Antibody Fv Design Against a Tetrahydropterin Synthase: Reading an Interface Mutation by Mutation

A protein surface that mixes oily and charged side chains sets a binder two tasks at once. It must cover the oily patches with side chains of the right shape, and it must give each charged or polar group a suitable partner, because a charge buried without one is costly. Our target, 6-carboxy-5,6,7,8-tetrahydropterin synthase from Robiginitomaculaceae, poses this problem on a surface built mainly from helices, with loops and strands at its edges. The binder is an antibody Fv, a heavy-chain and a light-chain variable domain. Every structure and every outcome below is computed, not measured, so each statement about binding is a prediction.

Target sequence: MAAYLEIEKDFQFEAAHYFGHPDANDLFKHIHGHSFTGKVIVRGDAQSDKGWIRDLWKIETLVKEVVEPLDHSLLNNIEGLEQPALEQIAMWIFERLSLKLPGLICVEVGRPTCGERARYCVLPDSSVT
Starting binder: VH: EVQLVESGGGLIQPGGSLRLSCAASGFNFGSRYMSWVRQAPGKGLEWVSVIFMSGSTGYADSVKGRFTISRDNSKNTLYLQMSSLRAEDTAVYYCARDLAYALDYWGQGTMVTVSS VL: DIQMTQSPFTLSASVGDRVTITCRASQSITNYINWYQQKPGKAPKLLIYASDRLYSGVPSRFSGSESGTDFTLTISSLQPEDFATYYCQQSDYYGTTFGQGTKVEIK

Modelled complex:
């Protein structure tokens, strides 16, 4: 494969979280809200992947579906995000998208006000196919 | 050459437990999702479970809470621990290499029969 | 959850025929569809992924398409080795489903 194309889709959500195991009496004092931003990166072969430019609406829809349960939530209550570091959120999103979205290679999640971001990336293995 | 070989099937009573194994070769096992799919005699295909590269897992509603998928990357082996077996779990169980969006290599399957 | 309904359930055809199998989603499409072939006593084989992309090593007489909630698998000129059962599939973290199958038989 000589060349490839990538499409990025940005997303955002508002959510609360805490780290550690705060005392139940003080839980609300340890809850923090953030605006989260991220992107999804989809890669295809420049010559053979003619369909995914035409499928941008599917990418957009699938990203919205996966991100929706995170929006306006306490992340710690979501299965798989009991300790919701940025890298765990990125992995969580990646795993749910990857089953629906051929060519997914990377999910990035960040907190812009903190200047932090994390990526979970899995490149396609073309050596078997 | 990719090969997937299931084993551990057999006859079991309702309520029993059974562990299936799938020996993988010919690819980087740890860098792939892996799935179990079953097929009841004379019926269609039914997805059962997936395990991700991270070790995270997913299950069909019909088996959730009763079946556990796991992997040992050092042995290139996928497992399915089945408990509280029911007659409707009777099927050929296939392990499959999962590209995430499609199942591109399947084993030959192992038969599980649940009957009194 | 999305149900995938295949039609026809059984199809009789002759070598050389053009064969079309339809898979219909119960709701508006949000996913791509895969197609698998299964011969008696054998494991399924992947034919088509992402609704219309041919898997490596699959003959070009196989093709796939989608329109709304309808997905089709087409065999342009049926060969003796194509008599089999065909399954469509959609993938989801908690809701992966296969169609019930379409058996293609010798007329």
């Amino acid at each position: 494969m000589a060349a490839y194309l990538e499409i990025e889709k940005d997303f955002q959500f508002e959510a609360a979280h805490y780290f550690g195991h705060p005392d139940a009496n003080d839980l609300f004092k340890h809850i923090h809200g953030h605006s989260f931003t991220g992107k999804v990166i989809v890669r295809g072969d420049a010559q053979s992947d003619k369909g995914w430019i035409r499928d941008l609406w599917k990418i957009e829809t699938l990203v919205k579906e996966v991100v929706e349960p995170l929006d306006h939530s306490l992340l710690n209550n979501i299965e798989g995000l009991e300790q919701p570091a940025l890298e765990q959120i990125a992995m969580w999103i990646f795993e749910r998208l990857s089953l629906k979205l051929p060519g997914l290679i990377c999910v990035e999640v960040g907190r812009p006000t903190c200047g932090e971001r994390a990526r979970y990336c899995v490149l396609p293995d073309s050596s078997v196919t | 050459e990719v090969q997937l070989v299931e084993s551990g099937g057999g006859l079991i009573q309702p309520g029993g437990s059974l562990r299936l194994s799938c020996a993988a070769s010919g690819f980087n096992f740890g860098s792939r999702y892996m799935s179990w799919v079953r097929q009841a005699p004379g019926k269609g295909l039914e997805w059962v479970s997936v395990i991700f590269m991270s070790g995270s897992t997913g299950y069909a509603d019909s088996v959730k809470g009763r079946f556990t998928i796991s992997r040992d990357n050092s042995k290139n082996t996928l497992y399915l621990q089945m408990s509280s077996l029911r007659a409707e779990d009777t099927a050929v169980y296939y392990c499959a290499r999962d590209l995430a969006y499609a199942l591109d290599y399947w084993g030959q399957g192992t038969m599980v029969t649940v009957s009194s | 959850d999305i149900q995938m309904t295949q039609s026809p359930f059984t199809l009789s055809a002759s070598v050389g025929d053009r064969v079309t199998i339809t898979c219909r989603a119960s709701q508006s499409i949000t996913n791509y569809i895969n197609w698998y072939q299964q011969k008696p006593g054998k494991a399924p084989k992947l034919l088509i992924y992402a609704s219309d992309r041919l898997y490596s090593g699959v003959p070009s007489r196989f093709s796939g398409s989608e329109s709304g909630t309808d997905f089709t698998l087409t065999i342009s000129s049926l060969q003796p080795e194509d008599f089999a059962t065909y399954y469509c599939q959609q993938s989801d973290y908690y809701g992966t489903t296969f169609g019930q199958g379409t058996k293609v038989e010798i007329k």

Residues are numbered sequentially along each chain. In the starting model, heavy-chain Arg32 forms a salt bridge with target Asp125, and heavy-chain Tyr33 hydrogen-bonds to target Ser98. Heavy-chain Phe52 covers target Glu95 and Leu99, near the end of a helix. On the other side, light-chain Tyr32 hydrogen-bonds to target Asp55 and rests against Lys58 and Pro102. Each mutant below is compared with the running best, which at first is this starting binder.

The first mutation is light-chain N31S, in CDR-L1. Asn31 lies against target Lys100. If N31S is applied to the binder, predicted binding will stay flat, and the running best is unchanged. Ser31 still lies against Lys100. Both side chains are small, polar and uncharged, which probably explains why the exchange matters so little.

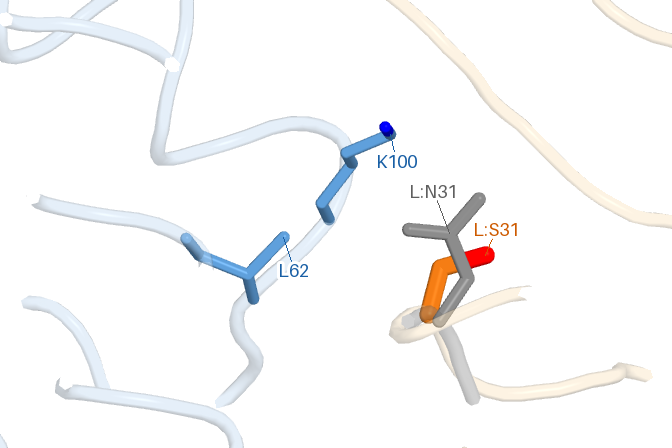
Light-chain N31S near target Leu62 and Lys100, with the old side chain in gray, the new one in orange and the target's residues in blue. In every panel, a dashed line is a polar contact in that particular model; the description keeps to bonds found in a majority of the models.

Next comes heavy-chain S54K, in CDR-H2. Ser54 touches target Met91 and hydrogen-bonds to Glu95. The predicted outcome of S54K for engagement of the target is a loss, so Ser54 stays. Lys54 still touches Met91, but the hydrogen bond to Glu95 is gone and no salt bridge replaces it. Losing that polar partner is a likely reason; opposite charges on paper do not guarantee a pairing in the model.

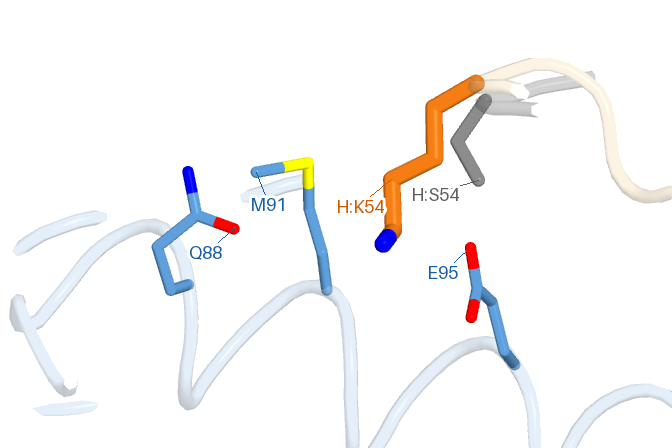
Heavy-chain S54K beside target Met91 and Glu95.

The third mutant carries light-chain Y32W, in CDR-L1. Tyr32 hydrogen-bonds to target Asp55 and rests against Lys58 and Pro102. Y32W appears strongly detrimental to binding in the prediction, and Tyr32 is kept. The model finds no reliable placement for the mutant, so there are no new contacts to interpret. One plausible factor is that tryptophan is bulkier than tyrosine and lacks its hydroxyl group.

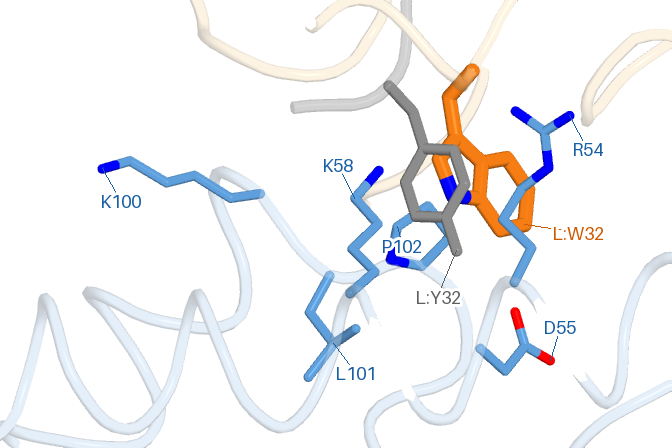
Light-chain Y32W among target residues Asp55, Lys58 and Pro102.

Three mutations now arrive together: heavy-chain Y33V, light-chain R53Q and light-chain Y55T. Tyr33 hydrogen-bonds to target Ser98 and covers Ser98 and Leu99, Arg53 forms a salt bridge with Asp49, and Tyr55 has no steady contact. Y33V, R53Q and Y55T in the binder: together they weaken predicted binding to the target, and none is carried forward. Val33 only grazes Ser98 and Leu99, while Gln53 comes no more than loosely near Ser48 and Lys50. The pose also shifts, and heavy-chain Met53 trades Val122 for Phe94 and Tyr120. Loss of an aromatic hydrogen-bonding residue and of a salt bridge could both contribute, but the mutant cannot separate them.

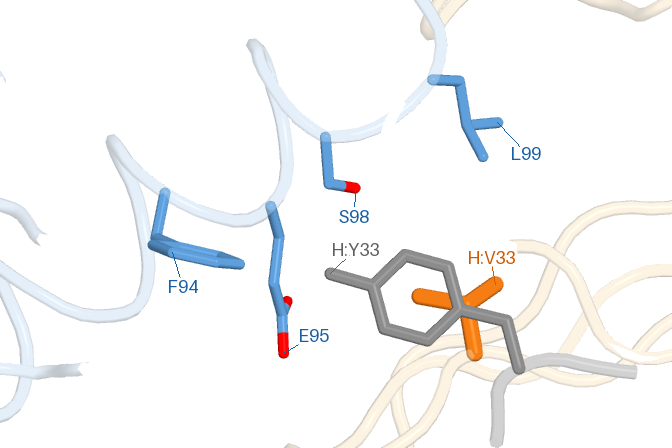
Heavy-chain Y33V near target Ser98 and Leu99, with Phe94 and Glu95 also drawn.

The next mutation is heavy-chain S56N, in CDR-H2. Ser56 sits at the edge of the interface and makes only slight contact with target Glu95. In the presence of S56N, predicted binding to the target appears enhanced, and Asn56 joins the running best. Asn56 now hydrogen-bonds to Glu95 and lies against it. The likely reason is reach: asparagine is longer than serine and brings a polar, uncharged amide to an acidic residue.

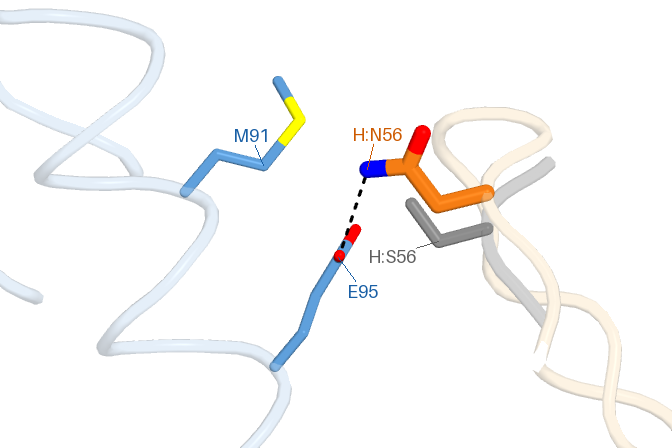
Heavy-chain S56N beside target Glu95, with Met91 nearby.

On this new background, light-chain Y93F alters CDR-L3. Tyr93 rests against target Arg96 and Leu99. Y93F likely leaves complex formation unaffected, according to the prediction, and the running best keeps Tyr93. Phe93 settles differently, against Glu65, Val66, Arg96, Leu97 and Lys100, while neighboring light-chain Asp92 loses its contact with Lys100. The gains and losses may roughly cancel.

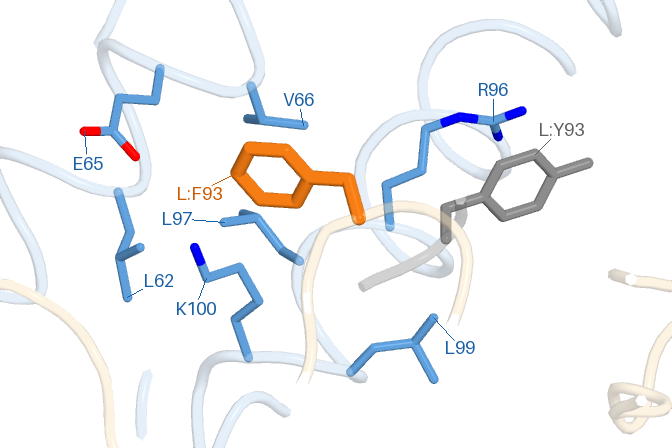
Light-chain Y93F among target residues Glu65, Val66, Arg96, Leu97 and Leu99.

Y93F then returns in company, with heavy-chain M53I and light-chain S91N. Met53 touches target Val122, Ser91 touches Leu99, and Tyr93 rests against Arg96 and Leu99. If M53I, S91N and Y93F are applied to the binder, predicted binding will go up, and all three are carried forward. Ile53 keeps the contact with Val122. Asn91 still touches Leu99 and also hydrogen-bonds to its backbone. Phe93 takes the same wider set of contacts as before, and Asp92 gives up both its contact and its salt bridge with Lys100. The new hydrogen bond is a reasonable candidate for the gain, but S91N is never tested alone, so the credit belongs to the set.

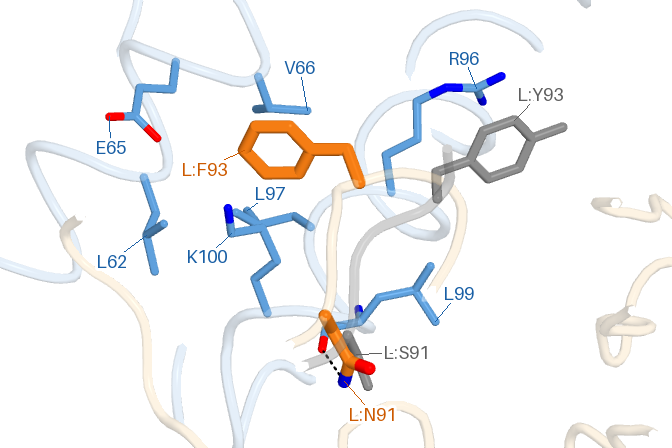
Light-chain S91N and Y93F beside target Leu99, Arg96, Leu97 and Glu65.

Heavy-chain F52N now tests the center of CDR-H2. Phe52 covers target Glu95 and Leu99. The predicted outcome of F52N for engagement of the target is a large loss, and Phe52 remains. Asn52 hydrogen-bonds to Glu95 but no longer covers Leu99, and heavy-chain Tyr33 loses its contact with Leu99 as well. The likely lesson is that a polar bond to Glu95 does not repay the oily surface given up at Leu99.

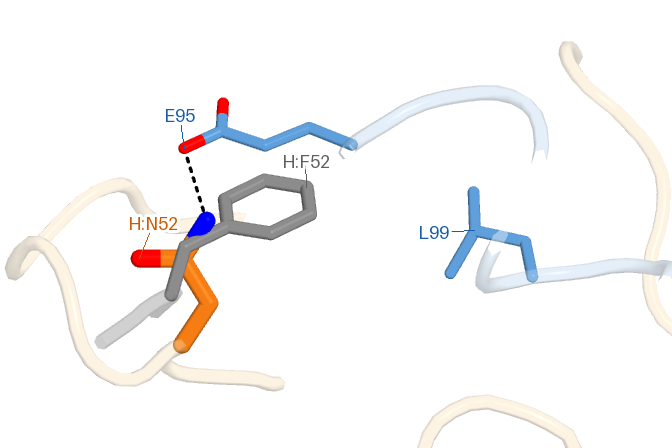
Heavy-chain F52N beside target Glu95 and Leu99.

Light-chain Y94I, in CDR-L3, replaces an aromatic ring at the fringe. Tyr94 makes only marginal contact with target Leu99. Y94I appears inconsequential for binding in the prediction, and Tyr94 stays. Ile94 comes loosely near Arg96 and Leu99. A side chain with so little contact probably has little to lose.

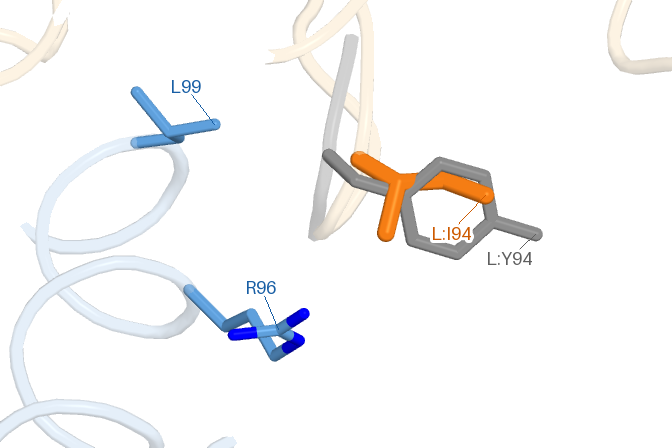
Light-chain Y94I near target Arg96 and Leu99.

The next mutant combines heavy-chain N28H, S31D and F52W. Asn28 and Ser31, both in CDR-H1, have no steady contact with the target, whereas Phe52 covers Glu95 and Leu99. N28H, S31D and F52W in the binder: the set weakens predicted binding to the target, and the running best is unchanged. His28 and Asp31 still make no steady contact. Trp52 keeps both of phenylalanine's contacts and adds a hydrogen bond to the backbone of Glu95. These contacts do not explain the loss, and the mutant does not show which mutation is responsible.

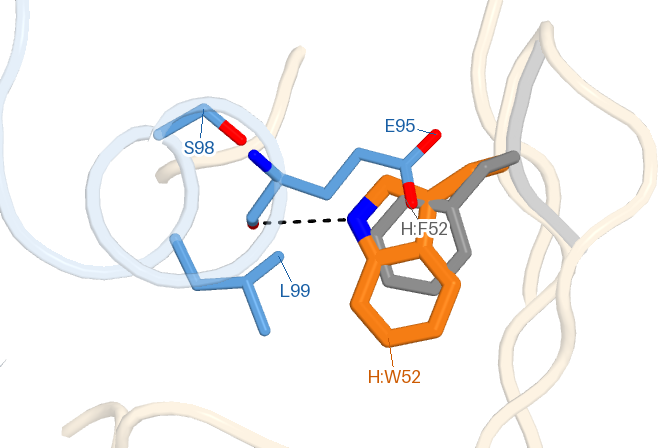
Heavy-chain F52W beside target Glu95, Ser98 and Leu99.

Another set of three follows: heavy-chain N56E, L99Q and A100G. Asn56 hydrogen-bonds to target Glu95, while in CDR-H3 the binder's own Leu99 rests against target Val128 and Ala100 touches Ser98. In the presence of N56E, L99Q and A100G, predicted binding to the target appears greatly diminished, and none is kept. Glu56 forms a salt bridge with Arg96 but places its negative charge close to that of Glu95. Gln99 leaves Val128, and Gly100 has only faint contact with Ser98 and Leu99. Repulsion between the two acids may contribute, though the three effects cannot be separated.

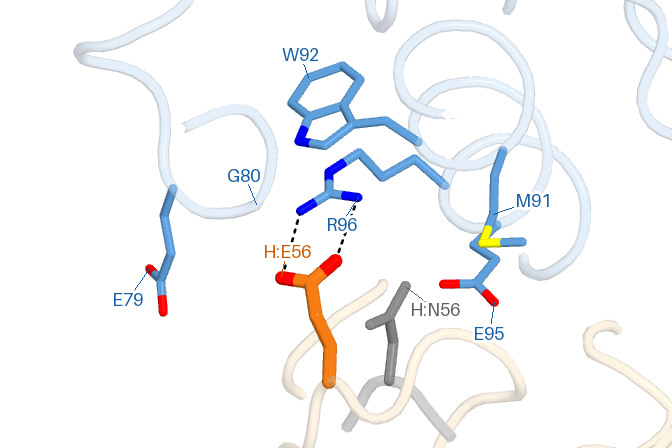
Heavy-chain N56E near target Glu95 and Arg96.

Heavy-chain N28D returns to CDR-H1 with a single change. Asn28 has no steady contact with the target. N28D likely leaves complex formation unaffected, as far as the prediction goes, and Asn28 is retained. Asp28 has no steady contact either, which fits the flat result.

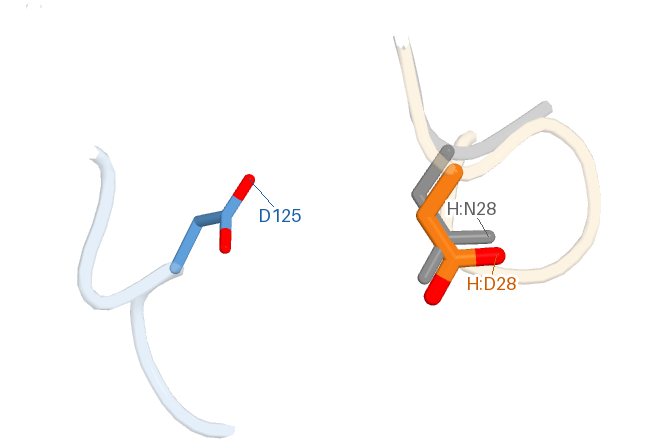
Heavy-chain N28D, with target Asp125 drawn.

Heavy-chain F52H goes back to the center of CDR-H2, where Phe52 covers target Glu95 and Leu99. If F52H is applied to the binder, predicted binding will go down, so Phe52 stays. His52 hydrogen-bonds to Glu95 and lies against it, but the contact with Leu99 disappears. As with asparagine here, the likely cost is the lost cover over Leu99: histidine is aromatic, but more polar than phenylalanine.

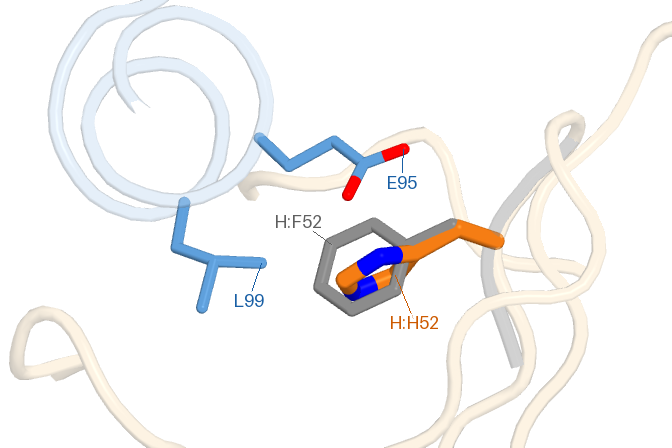
Heavy-chain F52H beside target Glu95 and Leu99.

The last mutation is heavy-chain N56F. Asn56 hydrogen-bonds to target Glu95. The predicted outcome of N56F for engagement of the target is a loss, and Asn56 is kept. Phe56 lies against Glu95, Arg96 and Leu99, and the whole binder adopts a different pose. Phenylalanine cannot hydrogen-bond through its side chain, so the lost bond to Glu95 is a likely part of the cost.

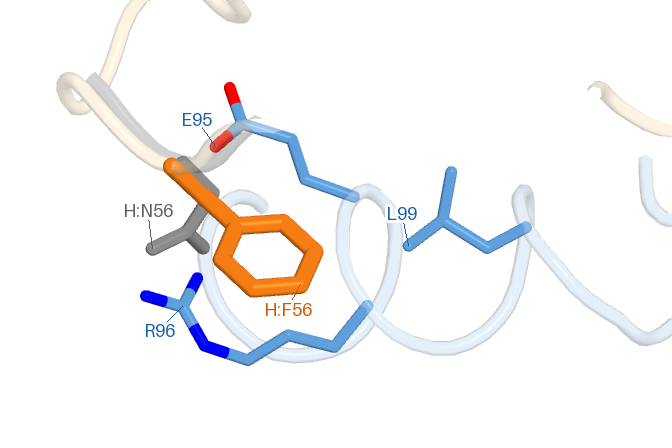
Heavy-chain N56F near target Glu95, Arg96 and Leu99, with the old binder laid onto the new pose.

The overall best is therefore the starting binder with heavy-chain M53I and S56N and light-chain S91N and Y93F. It is predicted to bind far better than the start.

Final binder: VH: EVQLVESGGGLIQPGGSLRLSCAASGFNFGSRYMSWVRQAPGKGLEWVSVIFISGNTGYADSVKGRFTISRDNSKNTLYLQMSSLRAEDTAVYYCARDLAYALDYWGQGTMVTVSS VL: DIQMTQSPFTLSASVGDRVTITCRASQSITNYINWYQQKPGKAPKLLIYASDRLYSGVPSRFSGSESGTDFTLTISSLQPEDFATYYCQQNDFYGTTFGQGTKVEIK

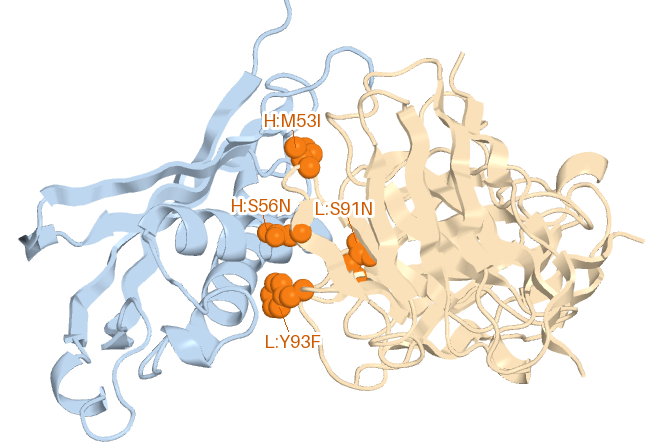
The whole final complex, with the target in pale blue, the binder in pale orange and the side chains that differ from the start as orange spheres.

What does this target want from a binder? The predictions favor a large, oily aromatic at heavy-chain 52 to cover target Leu99. Phenylalanine is the best residue tried there; asparagine and histidine both lose that cover, and tryptophan remains unresolved because it was tested only in company. Around target Glu95, the predictions favor short, polar, uncharged side chains: serine at heavy-chain 54 and asparagine at 56. Lysine at 54 and phenylalanine at 56 both give up a hydrogen bond to Glu95 and are best avoided, and glutamate at 56 looks risky, though it was tested only within a set.

On the light chain, Tyr32 looks worth keeping for its place between Asp55, Lys58 and Pro102, and tryptophan is a poor substitute. Asparagine at 91 and phenylalanine at 93 suit the helix end around Leu99 as part of a successful set, with isoleucine at heavy-chain 53 against Val122; phenylalanine at 93 brings no clear gain alone. Heavy-chain Tyr33, Leu99 and Ala100 are sensibly left in place, although their replacements were tested only in combinations. Heavy-chain Arg32, paired with Asp125, was never varied, so its importance is only expected from its charge. Light-chain 31 and 94 tolerate the changes tried, as does heavy-chain 28 when asparagine becomes aspartate, so they offer room for other design goals.